# Designing a minibinder for a bacterial peptidyl-prolyl cis-trans isomerase

Target sequence: MSVATKGSTVKVHYTGKLKDGTVFDSSENREPLQFTVGDGNMIKGFDTAVSGMEVGQDKSITIPCAEAYGDKRDDMMIDVPVEQVPADIKPEVGMDLSIQNQQGQPVPVKVVHVDEQKITLDANHPLAGEDLVFDIKLVEVG

Starting binder: QNYRIEPVKPSDLSADELEKLGEKRFKEAQGDPKKARMLFMFLLYVRRMIRLGFDFLSDYLLEPYREAVFNQ

The predicted pose of the binder on its target:
Amino acid sequence: MSVATKGSTVKVHYTGKLKDGTVFDSSENREPLQFTVGDGNMIKGFDTAVSGMEVGQDKSITIPCAEAYGDKRDDMMIDVPVEQVPADIKPEVGMDLSIQNQQGQPVPVKVVHVDEQKITLDANHPLAGEDLVFDIKLVEVG
Amino acid sequence: QNYRIEPVKPSDLSADELEKLGEKRFKEAQGDPKKARMLFMFLLYVRRMIRLGFDFLSDYLLEPYREAVFNQ
């Protein structure tokens, strides 16, 4: 009986999902993810979930967005009058654009609202505010 | 209030190339937990974009990962 403990080198398969069930990543068609339990190489919760698992066991964990890509911030929403949108850009909800700050650094944004007066741009990371769900299967210890 | 709006600049490497490089760097980062965790988060992001059908990523979203992926 092979049980994962702190310090064990393990191989796991995982499926990463958003809170709505949408799969964003899976190791199913790749080599299993290899790491050492308890050494801090993984997202918080992977070590805890794998510790004590037997080979062949499954577990599901949820990583809160604060521990993943961060919370969504309202102060990263930017309203731009339609007059300031370049004529060669036809903004649509879901469109990815770039804006430059005063220092000339580009900031990626997504259009989240369009009306006759303005567009609203979301400067948050694309995965901000997303809790991540991982289904984990322990496939090997040692 | 005076933002300069432009199309997103694509990454120099394809999403597939970024994934392969990230995997290499993640294996190399064993023993450096902060760097390894950052690279795993990078890989999750890249893989989602590949699944969504992107051939290239937004170059600007790579900035937090540039040192870990490209330098050293």

All structures and effects on binding described here are computed predictions, not measurements.

## The helices and an adjoining loop

With the starting binder as the reference, what does D32R do in a binder loop? The calculation strongly disfavors it. D32 only grazes target N41, yet with arginine the model cannot place the binder reliably. So slight a contact does not explain the result.

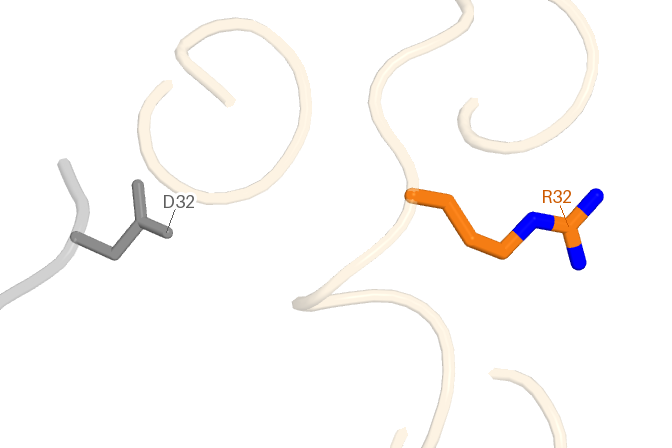
D32R overlaid on the reference pose, with the old side chain gray and the new one orange; target residues, blue in the close-ups, are too distant to appear here. Only one of the repeated predictions is pictured each time, with dashes for its possible hydrogen bonds; the description keeps to bonds found in a majority of the models.

What about R47E/Y65L, in helices 2 and 3? This candidate is also heavily disfavored. Binder R47 hydrogen-bonds to target Y14 and forms a salt bridge with D25, despite the like charge of R30 nearby, while binder Y65 just brushes target Y69 and H125. The candidate has no dependable pose. Glutamate would turn the attraction to D25 into repulsion, a plausible cause, though Y65L may contribute.

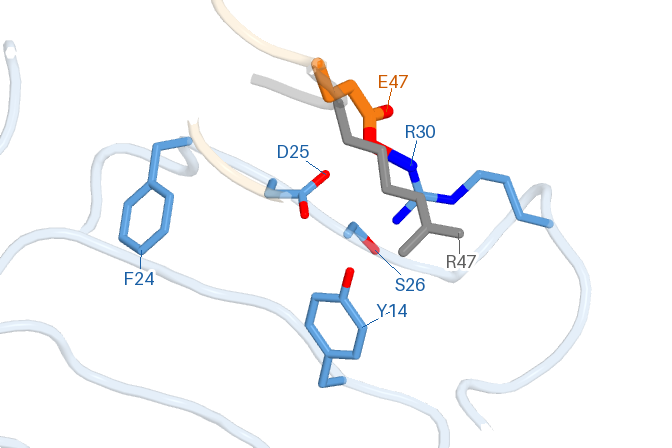
R47E beside target Y14, F24, D25, S26 and R30.

How does F26A/Y60R fare, in helices 1 and 3? The calculation comes down firmly against it. Binder F26 rests on target L33, and binder Y60 lies against target P106 and P108. Aromatic rings suit such nonpolar surfaces, whereas alanine is short and arginine charged. Either mutation could be why the predicted arrangement becomes uncertain.

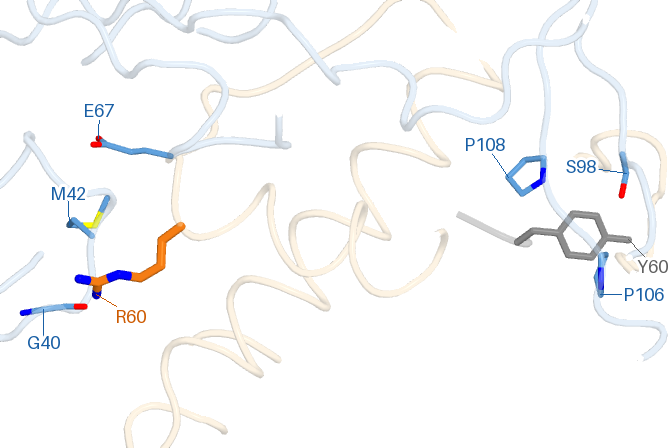
Y60R overlaid on the reference pose, with target residues including S98, P106 and P108.

## The N-terminal arm and the helices

What happens with Y3I/L61N, in the N-terminal loop and helix 3? It is disfavored. In the reference, Y3 covers target I78 and I99, and L61 meets target P108 and P126. Isoleucine stays hydrophobic but changes the shape, and asparagine offers a polar amide to proline rings. Without a reliable pose, and with both changed together, neither can be singled out.

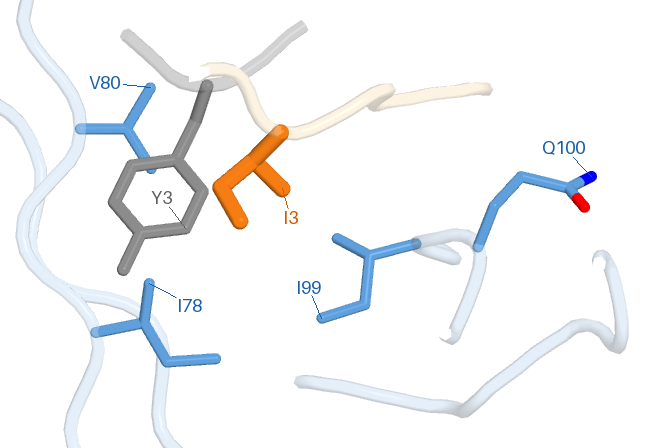
Y3I among target I78, V80, I99 and Q100.

And Y3F/R47P? This pair is strongly disfavored, and its placement is unresolved. Phenylalanine keeps the ring that faces target I78 and I99, losing only a hydroxyl. Proline cannot reproduce R47's bonds to target Y14 and D25, and it tends to break helices. That makes R47P the likelier culprit, without clearing Y3F.

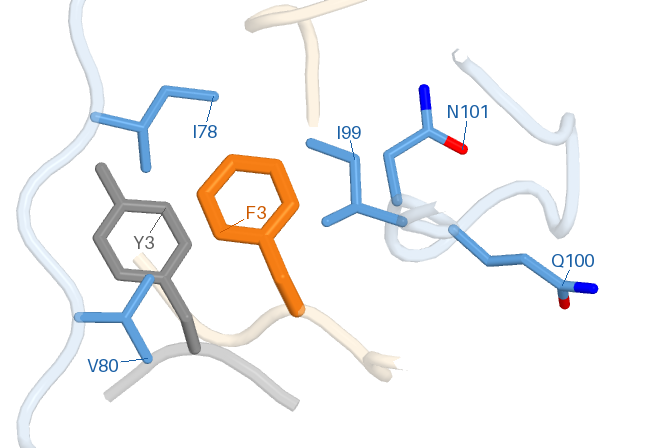
Y3F with target I78, V80, I99, Q100 and N101.

Does Q1H, at the very tip of the binder, matter? The calculation disfavors it. Q1 has only a marginal contact with target Q84, and the histidine candidate yields no trustworthy complex. The contacts offer no clear reason.

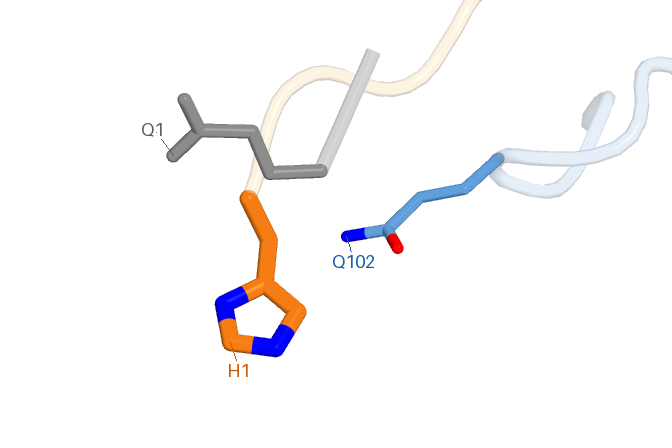
Q1H near target Q102.

## Helix 2 and its surroundings

What does R51W do in helix 2? It is disfavored by a wide margin. R51 lies along target V23 and F24, probably using the hydrocarbon part of its side chain. Tryptophan might seem suited to that surface, but the model finds no convincing way to seat the binder. The double ring may be too bulky for this spot.

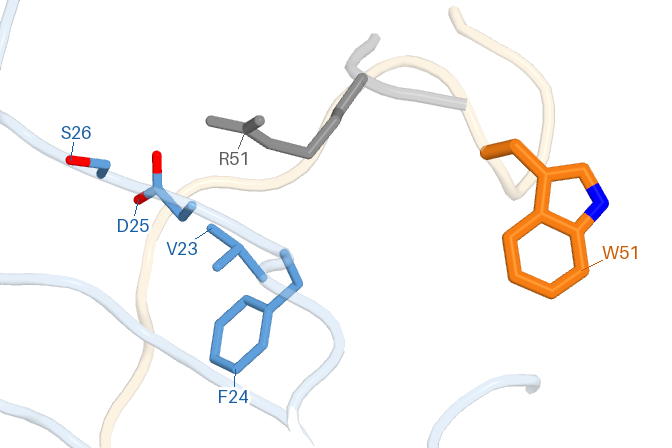
R51W overlaid on the reference pose beside target V23, F24, D25 and S26.

How about L44M/R47K, both in helix 2? The calculation disfavors this pair, although each mutation keeps its chemical class. L44 nestles against target F24, D25 and F134, and methionine is a more flexible, unbranched substitute. Lysine keeps R47's charge but lacks the flat guanidinium group that can engage target Y14 and D25 together. The pose is uncertain, so a need for precise shape at either position remains an inference.

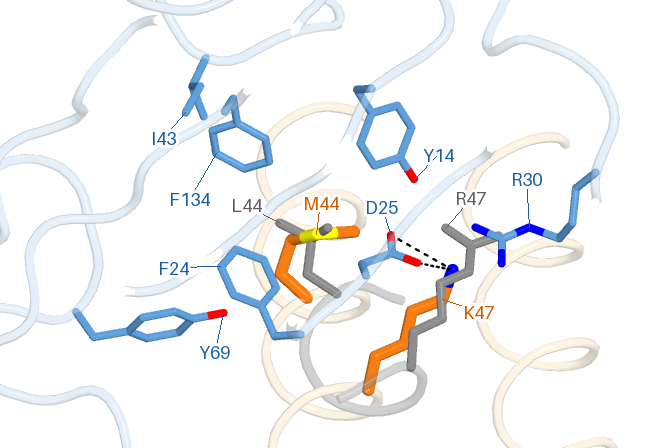
L44M/R47K with target residues including Y14, F24, D25, R30 and F134.

What if the mutation is R51E? The candidate is strongly disfavored and has no well-defined pose. Glutamate offers less hydrocarbon than arginine to target V23 and F24, and would bring a negative charge near target D25. Either effect could be responsible.

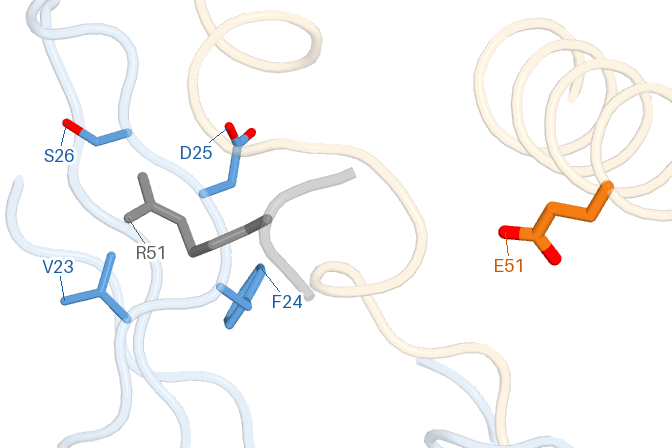
R51E overlaid on the reference pose next to target V23, F24, D25 and S26.

Where does E19R/Y65E, in helices 1 and 3, come out? It is disfavored by the calculation. E19 makes no lasting contact with the target, and Y65 only skims target Y69 and H125. These contacts hardly account for the loss of a reliable pose, though the altered charges could affect the binder's own fold.

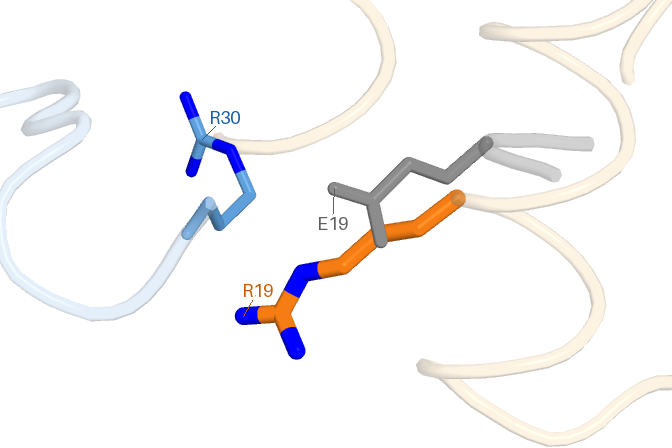
E19R overlaid on the reference pose, with target R30.

What is the verdict on Y3F/Y60V? It is heavily disfavored, again with no settled placement. Valine is much shorter than the tyrosine that reaches target P106 and P108, so it may leave them uncovered. But Y3F, facing target I78 and I99, is never tried alone, and its missing hydroxyl could matter too.

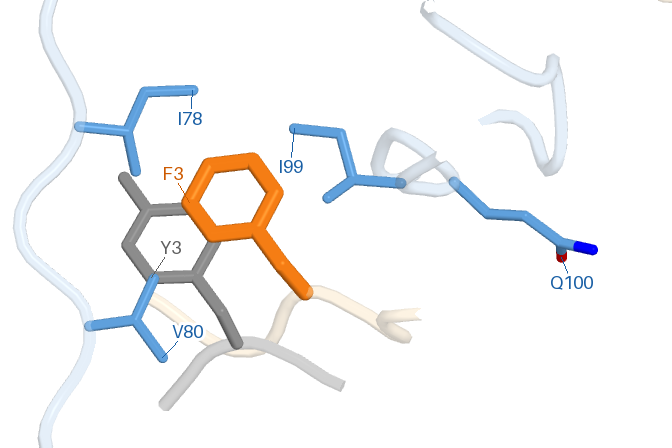
Y3F facing target I78, V80, I99 and Q100.

And R48D/L61I, in helices 2 and 3? The calculation strongly disfavors it. R48 stretches across target F24 and L127, a greasy patch poorly suited to a short, charged aspartate. Isoleucine branches closer to the backbone than L61, which may spoil the fit with target P108 and P126. Both explanations are tentative, since the complex cannot be modelled with confidence.

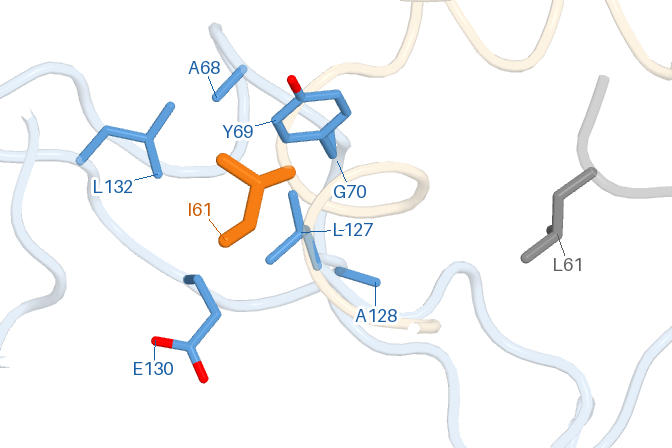
L61I overlaid on the reference pose, with target residues including A68, Y69, L127 and L132.

## The strand and the surface around target F24

What does E6D do in the binder's strand? It is strongly disfavored. E6 pairs backbone to backbone with target S98 and also hydrogen-bonds to Q100. Aspartate keeps the charge but is one carbon shorter and less at home in strands. Reduced reach or poorer strand pairing could explain why no clear pose emerges.

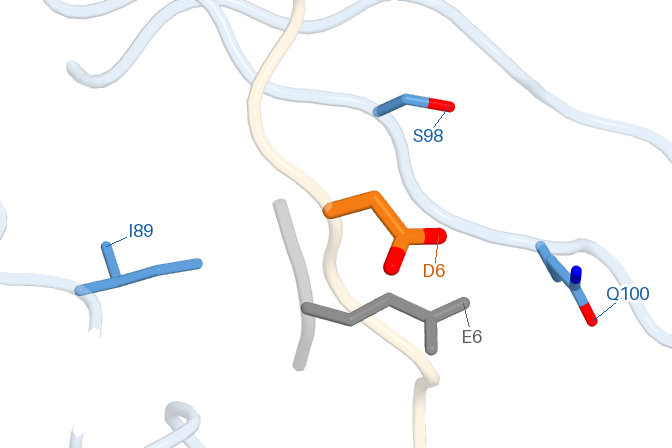
E6D beside target I89, S98 and Q100.

How does R51Y fare? It is favored by the calculation and becomes the reference. Where arginine met target V23 and F24, tyrosine lies against T22 and F24. Nearby, binder Y45 gains contact with target L127, and binder R48 with target L18. Given the results for tryptophan and glutamate, a single uncharged ring seems to offer the right size and chemistry for this edge.

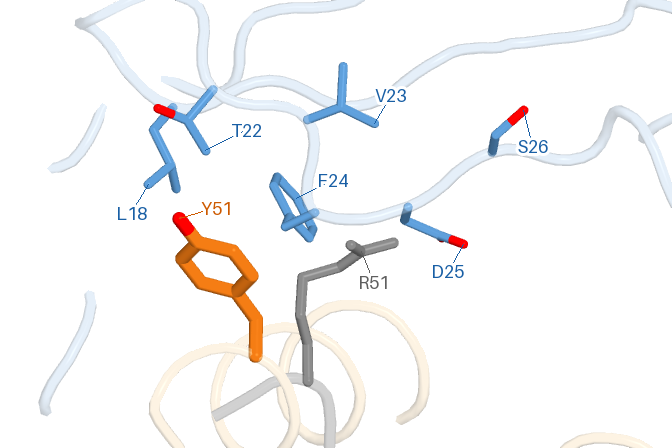
R51Y with target L18, T22, V23, F24, D25 and S26.

What about P7K, just past the strand? The calculation disfavors it, so the reference stands. P7 lightly touches target I89, L97 and S98, whereas lysine leans on I89 and hydrogen-bonds to the backbone of target D88. An added bond need not be a net gain: proline's rigidity may matter more, by holding the arm in shape.

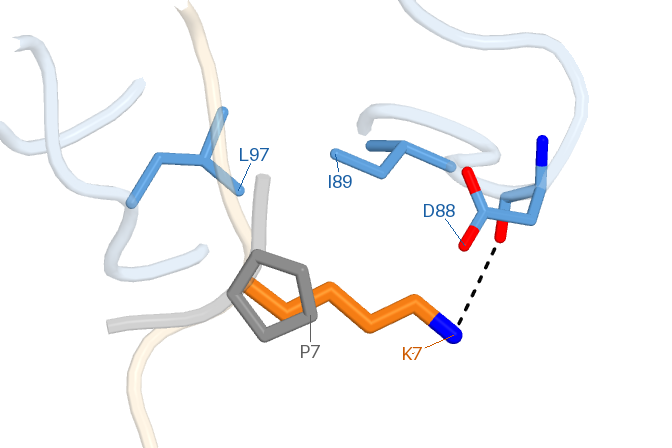
P7K near target D88, I89 and L97.

What follows from Y51R/Y60E? This candidate is strongly disfavored. The restored arginine keeps target F24 but not T22, and glutamate makes no steady contact where Y60 covered target P106 and P108. The binder shifts, losing the packing of its E6 against target S98 and of its R48 against target L18. Undoing R51Y presumably costs something, and the size of the drop suggests that Y60E does too.

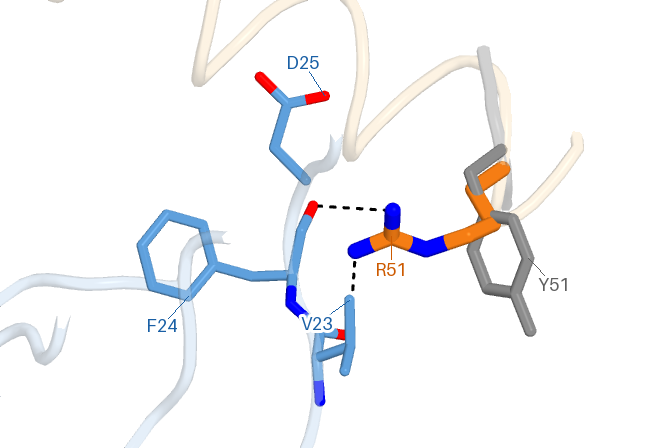
Y51R with target V23, F24 and D25, the old binder overlaid on the new pose.

How does Y45L/R48F, in helix 2, turn out? It is strongly favored by the calculation and becomes the reference. L45 keeps the contacts with target Y69 and H125, but gives up L127 and a backbone hydrogen bond with Y69. F48 retains target L18, F24 and L127 and adds P126. Elsewhere, binder P33 gains target D39 and binder F54 gains target D96, while binder Y60 loses target P106. A ring plausibly fills this hydrophobic patch better than a charged side chain, but neither mutation is tested alone, so the gain belongs to the pair.

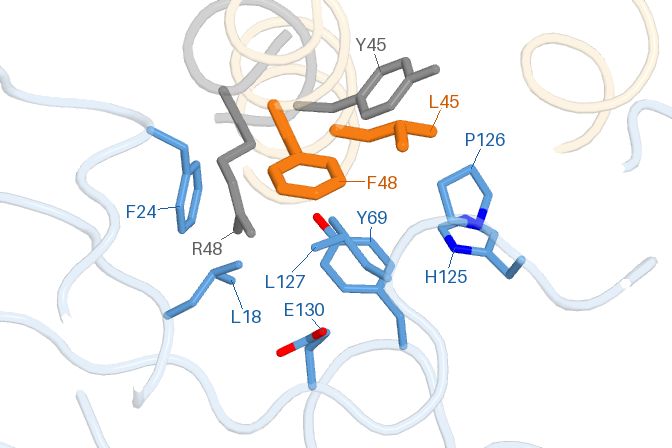
Y45L/R48F with target residues including L18, F24, Y69, H125, P126 and L127.

## What this target wants from a binder

The best design carries Y45L/R48F/R51Y. The calculation strongly favors it over the start and models its interface with confidence.

Final binder: QNYRIEPVKPSDLSADELEKLGEKRFKEAQGDPKKARMLFMFLLLVRFMIYLGFDFLSDYLLEPYREAVFNQ

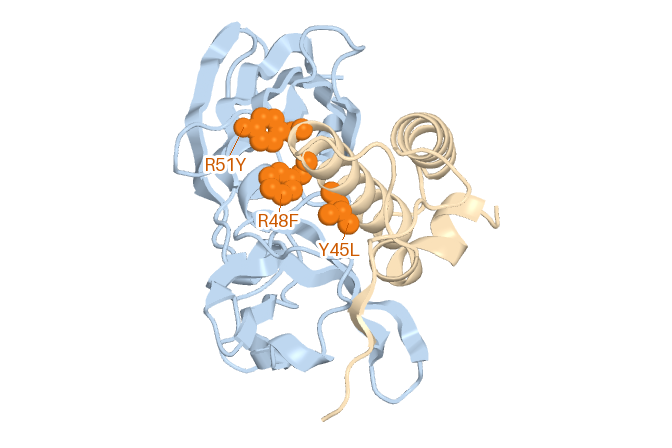
The whole final complex, with the target pale blue, the binder pale orange and the mutated side chains as orange spheres.

The predictions favor a largely hydrophobic face on helix 2. Binder F40, M41 and L44 cover a target surface that includes Y14, F24, I43, Y69 and F134. Beside them, L45 and F48 are favored as a pair, against target Y69 and H125 and the patch of L18, F24, P126 and L127. Position 51 does best with tyrosine, while tryptophan and glutamate are disfavored. Arginine at 47 supplies the polar link to target Y14 and D25, and every candidate replacing it is disfavored, though each has a second mutation.

In the N-terminal arm, the predictions favor keeping the backbone pairing of R4 and E6 with target Q100 and S98, with glutamate over aspartate at 6 and proline over lysine at 7. Binder Y3 and I5 provide nonpolar contacts around target I99. The evidence for keeping Y3, and for keeping F26 against target L33 and Y60 and L61 against the target's prolines, comes only from paired mutations.

The predictions argue against acids facing the F24 and D25 region, proline within helix 2, and small or polar replacements at the hydrophobic contacts. Even peripheral positions call for care, since Q1H and D32R are each disfavored on their own.